Target, the ketosteroid isomerase-like protein from Enterovirga: MVTKSEVEALLRAAYAARQRGDLDEVMGFFGEGAHFSVSGSAAASPVPTVASGSAAICEVLRRLVSAFEFKEATIVSLVVDGAEAAVHWHVHVRSLATGEEAETDILDMLRIEDGRIVSLRQFADTALINRLLGR

Starting binder, a nanobody numbered sequentially along its chain: QVQLQESGGGLVQAGGSLRLSCAASGIISSDYLQAWYRQTPGKQRERIAIIFSSGNPFYVDSVKGRFTISRDDAKNTMYLQMNSLIPEDTAVYYCNLDVFKGGSTEEFWGRGTQVTVSS

The predicted pose of the binder on its target:
Amino acid sequence: MVTKSEVEALLRAAYAARQRGDLDEVMGFFGEGAHFSVSGSAAASPVPTVASGSAAICEVLRRLVSAFEFKEATIVSLVVDGAEAAVHWHVHVRSLATGEEAETDILDMLRIEDGRIVSLRQFADTALINRLLGR
Amino acid sequence: QVQLQESGGGLVQAGGSLRLSCAASGIISSDYLQAWYRQTPGKQRERIAIIFSSGNPFYVDSVKGRFTISRDDAKNTMYLQMNSLIPEDTAVYYCNLDVFKGGSTEEFWGRGTQVTVSS
């Protein structure tokens, strides 16, 4: 049985890899058939709002890493209840297209199975993200 | 200044066994995560096993039942016992340690050890 502290350790490692933009490491934290989504209208999103499976998730993450650098990222709060987790993180982000920077908060809702992320729903400030991209 | 050193790699015939070791020099805090990764040329580095500070392990499907990760705290050494080896297990194997301090993570890697499984 995976404990709360084990889920916390797993997620801290995953988020450190994401901050570095290390796609190989990040993809190692996802289960093969995992589901990734970004909350909001598909019309307003710079990436697909839903990705299922490793190839689709990798492509979404590649676009995000190519578009944004996380200069700093801090987990503000991490809540674990069984196989479910919520990660509130604060990021200092730079748009690689425009050079604009901002600080913002992101909330991720996750489900963990067999030591891997099988579901991640991300809530972010879509209006800010589009401004950073010059849109 | 944590440094990681892998050993135990080599050439083995299919069906054989190897035991990899990862010795850590320096102090490891109580809040950490250790793992084994492997990589073949031209492919993504794959995390194949994790061991939590609790001693609880997890494995990817391709090695589950054949590989066992373990830790000897007195020797500050992590192990990977690899049984029933197949040619697809041929790779450079890396040990990894993530140490958590407050809101930051320090990541340490060994230099890697080659495992070659002949058919």

The structures and binding effects described here were all computed; none was measured in a laboratory.

## Design 1: p.Thr105Val

Relative to the best design so far, here the starting nanobody, p.Thr105Val seems to strongly disfavor complex formation with the target, according to the prediction. Thr105 sits in CDR3, where it lay against the target's Ala16. With Val105 the model could no longer place the binder with confidence. Valine is close to threonine in size and more hydrophobic, which should suit an alanine, so the contacts do not explain the drop. Thr105 was kept.

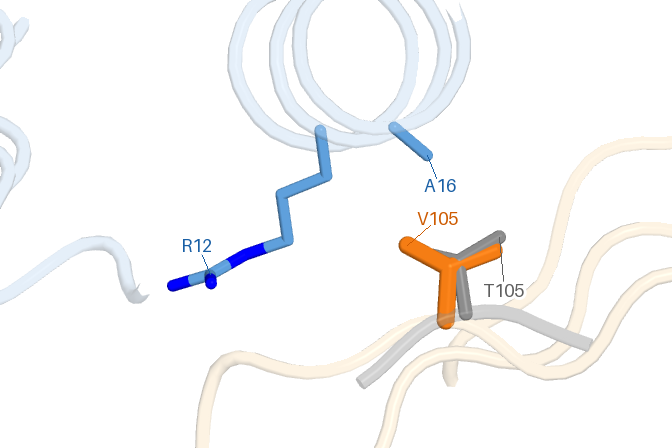
Close-up of p.Thr105Val, with the old side chain in gray, the new one in orange and the target's Arg12 and Ala16 in blue. Only one of the repeated predictions is pictured each time, with dashes for its possible hydrogen bonds; the text counts only contacts that most of the models share.

## Design 2: p.Phe52His

It seems that the p.Phe52His variant binds the target much less strongly than the best design so far, as modelled. Phe52, in CDR2, rested against the target's Glu6 and Ala9. The variant gave no trustworthy placement, so no new contacts can be read. Histidine is more polar than phenylalanine, and this probably suits the neighborhood of Ala9 less well. The mutation was dropped.

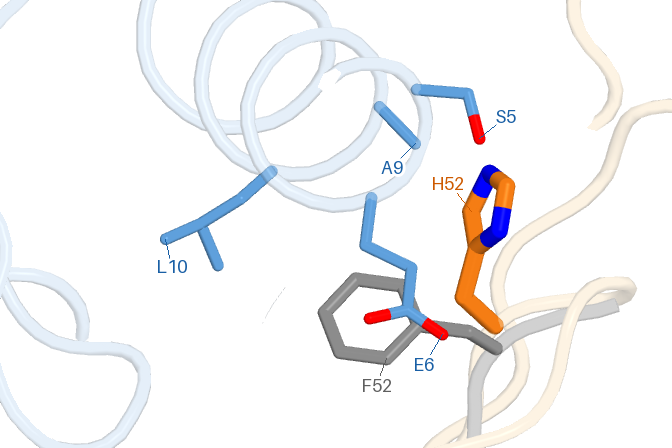
Close-up of p.Phe52His laid onto the earlier design's pose, with the target's Ser5, Glu6, Ala9 and Leu10.

## Design 3: p.Leu33Arg, p.Ser54Asn and p.Phe58His

Against the best design so far, p.Leu33Arg, p.Ser54Asn and p.Phe58His together are predicted to leave the nanobody a far poorer binder. Leu33, in CDR1, had only grazed the target's Ala9, Leu10 and Ala13. In CDR2, Ser54 hydrogen-bonded to the target's Glu6, and Phe58 covered Val2, Asp114 and Gly115. The model lost confidence in the whole arrangement. One plausible contribution is the charge that arginine brings to a largely hydrophobic patch, but the three mutations cannot be separated. None was kept.

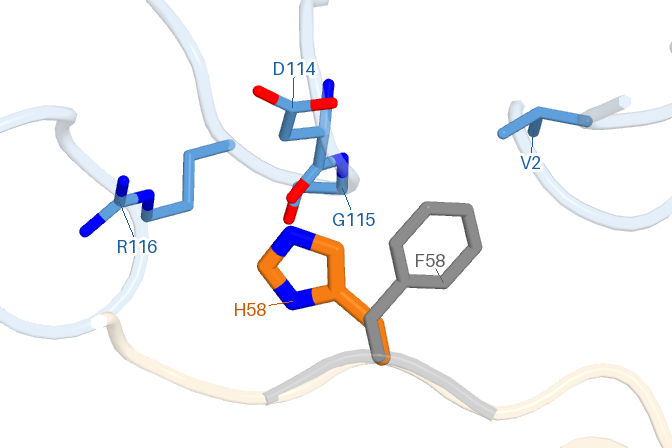
Close-up of p.Phe58His laid onto the earlier design's pose, with the target's Val2, Asp114, Gly115 and Arg116.

## Design 4: p.Leu33Ala, p.Asp98Lys and p.Glu107His

Given p.Leu33Ala, p.Asp98Lys and p.Glu107His, the model would expect binding that is greatly diminished. Leu33 and the CDR3 residue Asp98 had made only light contact, Asp98 with the target's Ala13. Glu107, also in CDR3, had more at stake: a salt bridge to the target's Arg20, although the target's Glu25, of like charge, was close by. Histidine lacks the negative charge that salt bridge needs, which may have contributed. No reliable pose remained to test this, and the best design so far stood unchanged.

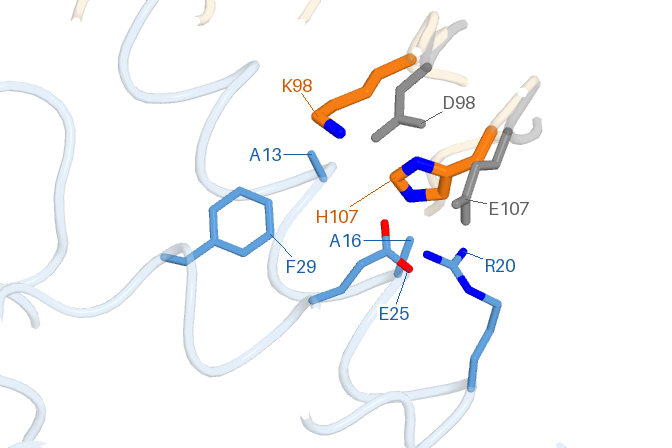
Close-up of p.Glu107His and p.Asp98Lys laid onto the earlier design's pose, with the target's Ala13, Ala16, Arg20, Glu25 and Phe29.

## Design 5: p.Phe52Leu, p.Phe58His and p.Glu107Lys

The predicted binding of the variant with p.Phe52Leu, p.Phe58His and p.Glu107Lys falls far below that of the best design so far. The two CDR2 phenylalanines had covered separate patches of the target, Phe52 at Glu6 and Ala9, Phe58 at Val2, Asp114 and Gly115. Glu107 had paired with the target's Arg20, and lysine would set positive charge against positive charge there. That is a likely cost, though the model gave no dependable pose and the shares of the three mutations are unknown. All three were dropped.

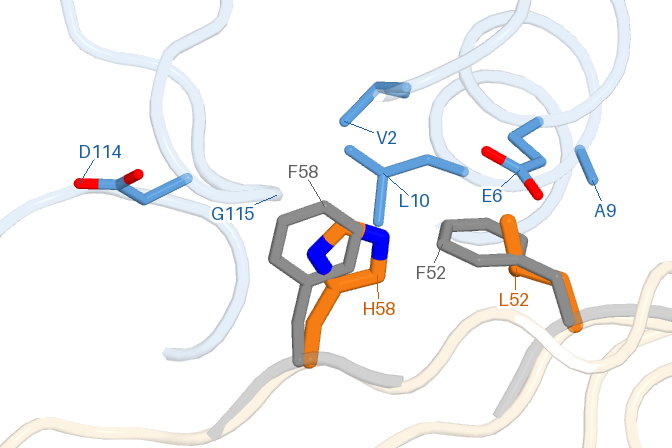
Close-up of p.Phe52Leu and p.Phe58His laid onto the earlier design's pose, with the target's Val2, Glu6, Ala9, Leu10, Asp114 and Gly115.

## Design 6: p.Phe52Ile

Relative to the best design so far, p.Phe52Ile seems to strongly disfavor complex formation with the target, again as a prediction. The position is the CDR2 one that had leaned on the target's Glu6 and Ala9. Isoleucine is still hydrophobic, so polarity cannot be the cause here. Its smaller, ring-free side chain may fill the space less well, but with no confident placement this stays a guess. Phe52 was retained.

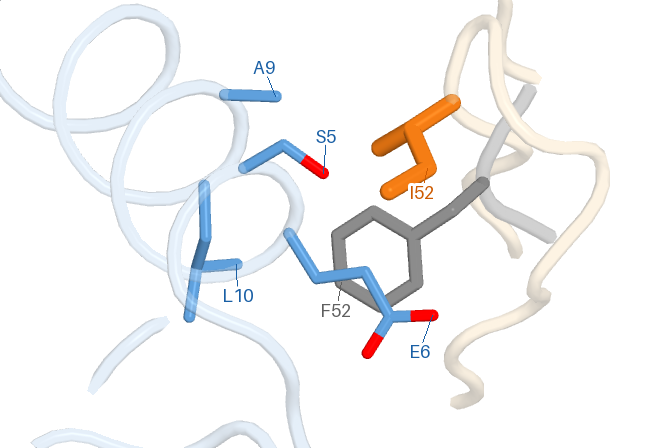
Close-up of p.Phe52Ile, with the target's Ser5, Glu6, Ala9 and Leu10.

## Design 7: p.Phe52Tyr, p.Asp98Met and p.Glu107Lys

It seems that the variant with p.Phe52Tyr, p.Asp98Met and p.Glu107Lys binds the target much less strongly than the best design so far, in the model's estimate. Tyrosine keeps the aromatic ring at position 52 and adds a hydroxyl, while methionine removes the charge of Asp98 near the target's Ala13. Lys107 again replaces the partner of the target's Arg20 with a like charge, a plausible source of trouble. The pose was not credible enough to assign blame, and nothing was carried forward.

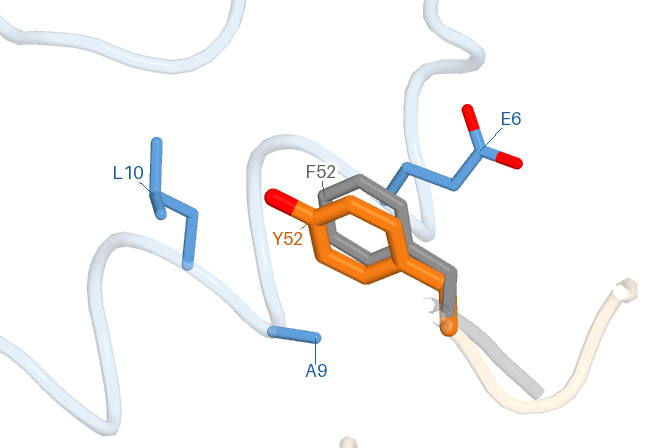
Close-up of p.Phe52Tyr laid onto the earlier design's pose, with the target's Glu6, Ala9 and Leu10.

## Design 8: p.Ser104Arg

Against the best design so far, p.Ser104Arg is predicted to leave the nanobody a better binder. Ser104, in CDR3, had no lasting contact with the target. Arg104 formed a salt bridge with the target's Glu72 and a hydrogen bond to Thr74, while the binder's Leu33 settled against Ala9. Opposite charges meeting at a formerly idle position probably helped. Arg104 was carried forward.

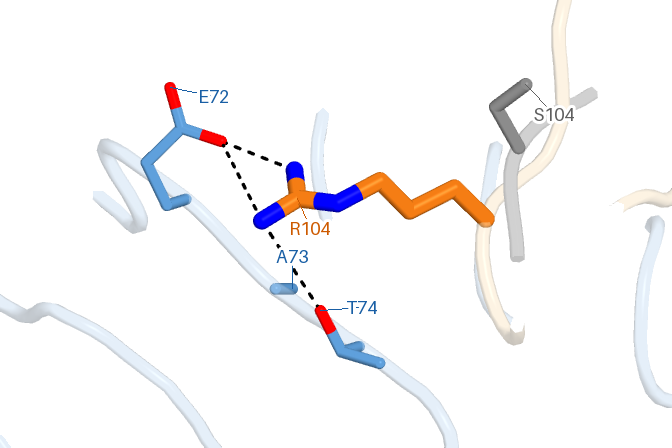
Close-up of p.Ser104Arg, with the target's Glu72, Ala73 and Thr74.

## Design 9: p.Asp98Asn

Given p.Asp98Asn, the model would expect binding that is improved. In CDR3, Asp98 had only brushed the target's Ala13; Asn98 sat firmly against it. Losing a negative charge may make that closeness easier. There were costs elsewhere: Arg104 lost its salt bridge with the target's Glu72, Leu33 drew back from Ala9, and the binder's Glu107 came near Asp22 and Glu25, both of like charge. Asn98 nevertheless joined Arg104 in the best design so far.

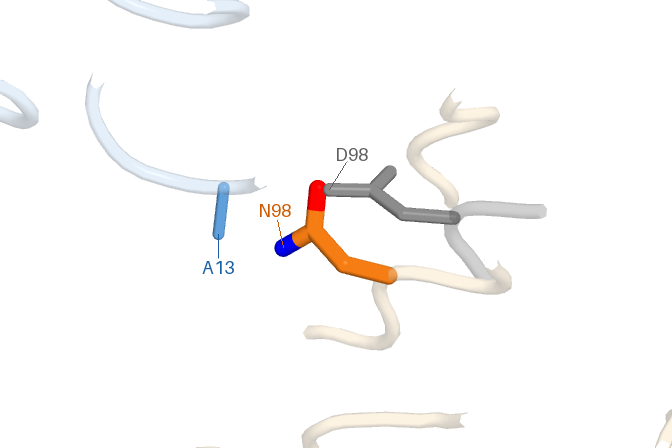
Close-up of p.Asp98Asn, with the target's Ala13.

## Design 10: p.Asn98Thr

The predicted binding of the p.Asn98Thr variant falls far below that of the best design so far. Thr98 made only glancing contact with the target's Ala13, where Asn98 had been well seated. Threonine is smaller and may not reach as well. That loss looks modest beside so large a drop, and the binder's Glu107 also moved clear of the target's Asp22, which should have helped, so the contacts explain the result only in part. Asn98 stayed.

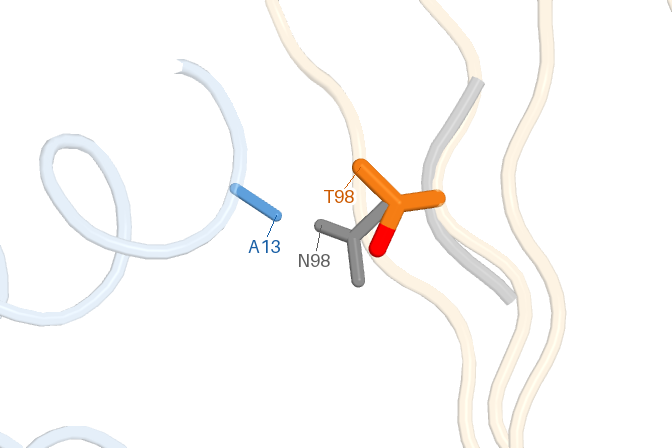
Close-up of p.Asn98Thr, with the target's Ala13.

## Design 11: p.Ile50Leu, p.Ser54Trp and p.Gly103Glu

Relative to the best design so far, p.Ile50Leu, p.Ser54Trp and p.Gly103Glu together seem to strongly disfavor complex formation with the target, by prediction. Ile50, in CDR2, had lightly touched the target's Leu10, and Gly103, in CDR3, had no steady contact. Ser54 held a hydrogen bond to Glu6. Tryptophan is far bulkier than serine and may not fit there, but no confident pose survived to show it. All three mutations were set aside.

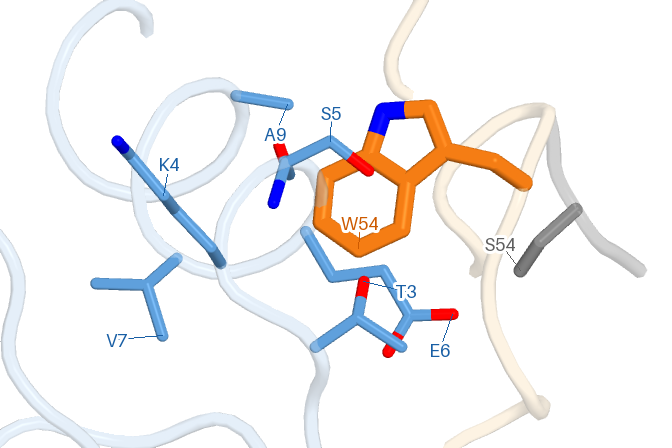
Close-up of p.Ser54Trp laid onto the earlier design's pose, with the target's Thr3, Lys4, Ser5, Glu6, Val7 and Ala9.

## Design 12: p.Gly103Glu

It seems that the p.Gly103Glu variant binds the target about as strongly as the best design so far, as computed. Glu103 only skimmed the target's Arg12 and Thr74. Nearby, the backbone of the binder's Gly102 gained a hydrogen bond to Arg12, and Arg47 gained one to the backbone of Gly115. The new side chain's weak contact may be why so little changed. The result also suggests that Glu103 alone was not what undid the previous design. Gly103 was kept.

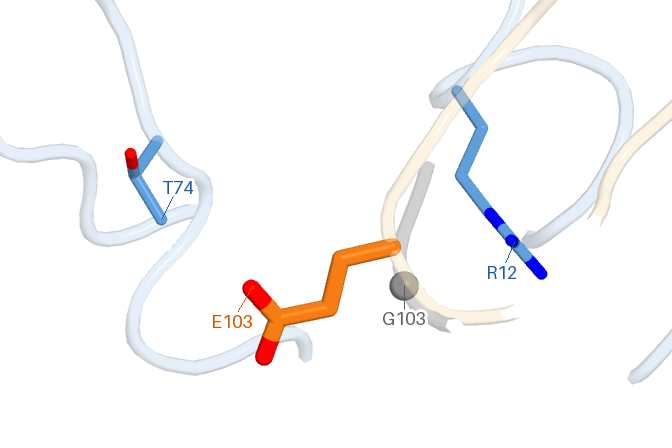
Close-up of p.Gly103Glu, with the target's Arg12 and Thr74.

## Design 13: p.Phe100Ile, p.Thr105Val and p.Glu107Ser

Against the best design so far, p.Phe100Ile, p.Thr105Val and p.Glu107Ser together are predicted to leave the nanobody a better binder. All three lie in CDR3. Ile100 kept only Ala9 of the target residues Phe100 had covered (Ala9, Arg12 and Ala13), while Val105 spread across Arg12, Ala13 and Ala16. Ser107 gave up the salt bridge with Arg20 but hydrogen-bonded to Glu25. Removing a negative charge from beside Asp22 and Glu25 probably eased repulsion. Leu33 also settled on Ala9 and Ala13, and Tyr37 bonded to the backbone of Glu25. The gain belongs to the set, since p.Thr105Val had failed alone in the starting design. All three were carried forward.

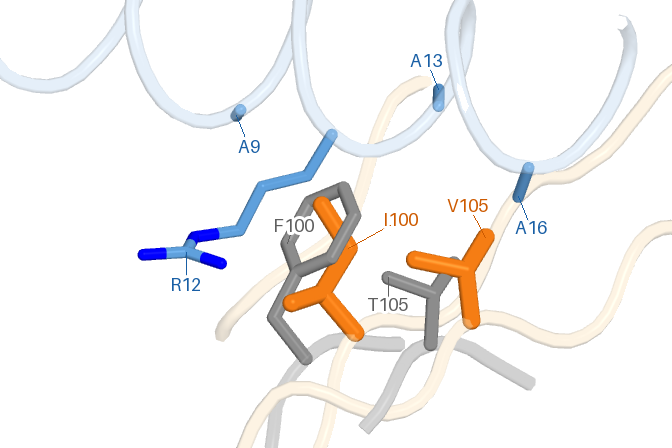
Close-up of p.Phe100Ile and p.Thr105Val, with the target's Ala9, Arg12, Ala13 and Ala16.

## Design 14: p.Phe52Leu

Given p.Phe52Leu, the model would expect binding that is essentially unaltered. Phe52 now lay against the target's Glu6 and Leu10; Leu52 kept both and added Val2. Other contacts were traded: the backbone of Ser54 gained a hydrogen bond to Glu6, while Asn56 lost its own to Glu6 and Tyr37 lost the one to the backbone of Glu25. Leucine's hydrophobic character probably preserved the local fit. Phe52 remained in place.

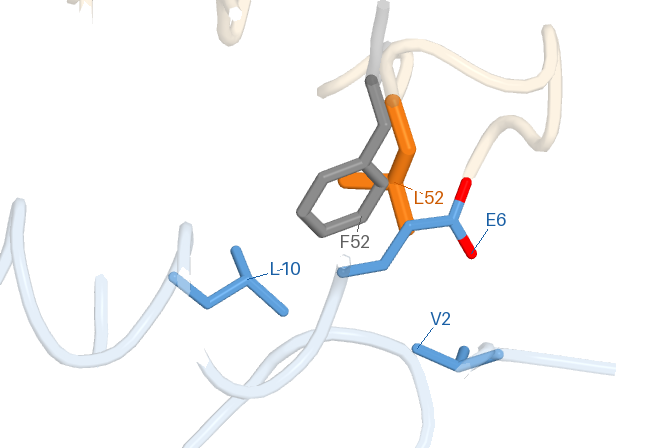
Close-up of p.Phe52Leu, with the target's Val2, Glu6 and Leu10.

## Design 15: p.Asp31Glu

The p.Asp31Glu variant's predicted binding parallels that of the best design so far. Asp31, in CDR1, had lightly touched the target's Ala9, and Glu31 lightly touched Ser5 as well. The charge is the same and the side chain only slightly longer, so a small effect is unsurprising. Asp31 was kept.

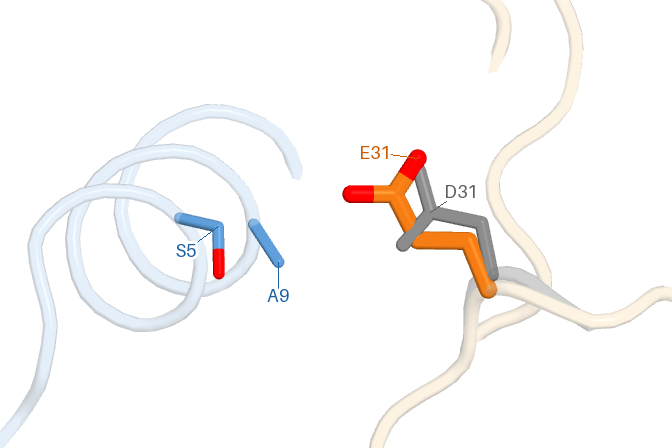
Close-up of p.Asp31Glu, with the target's Ser5 and Ala9.

## The best design overall

The best design was the one reached with p.Phe100Ile, p.Thr105Val and p.Glu107Ser, on top of p.Ser104Arg and p.Asp98Asn. It is predicted to bind far better than the starting nanobody, with a confidently modelled interface.

Best binder: QVQLQESGGGLVQAGGSLRLSCAASGIISSDYLQAWYRQTPGKQRERIAIIFSSGNPFYVDSVKGRFTISRDDAKNTMYLQMNSLIPEDTAVYYCNLNVIKGGRVESFWGRGTQVTVSS

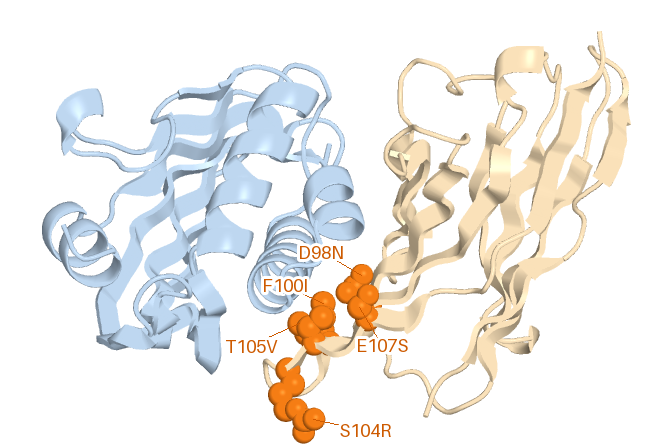
The whole complex, with the target in pale blue, the binder in pale orange and the side chains that differ from the start as orange spheres.

## What this target wants from a binder

The predictions favor a compact hydrophobic surface against the target's Ala9, Ala13 and Ala16, supplied by Leu33, Ile100 and Val105. Val105 is favored only in its later setting. Asn98 is the best residue tried at its position, where it meets Ala13 and hydrogen-bonds to Glu25; threonine did much worse there.

In CDR2, position 52 calls for a hydrophobic side chain facing Glu6 and Leu10. Phenylalanine is the safe choice, leucine was tolerated in the later design, and histidine and isoleucine fared badly in the starting one. Ser54 and Asn56 both hydrogen-bond to Glu6, and Phe58 covers Met1, Val2, Asp114 and Gly115. Replacing Ser54 or Phe58 always coincided with a large loss, but only alongside other mutations, so keeping them is a cautious preference.

Near Asp22, Asp24 and Glu25, the predictions favor small polar groups such as Ser107 over added negative charge. Lysine or histidine at 107 appeared only in failed combinations, so positive charge there is unproven rather than excluded. Lys64 pairs well with Asp114, while the binder's Glu46 still sits near Glu32, an untested place to relieve like charge. Arg104 helped when introduced, yet its salt bridge did not persist, so its lasting role is uncertain.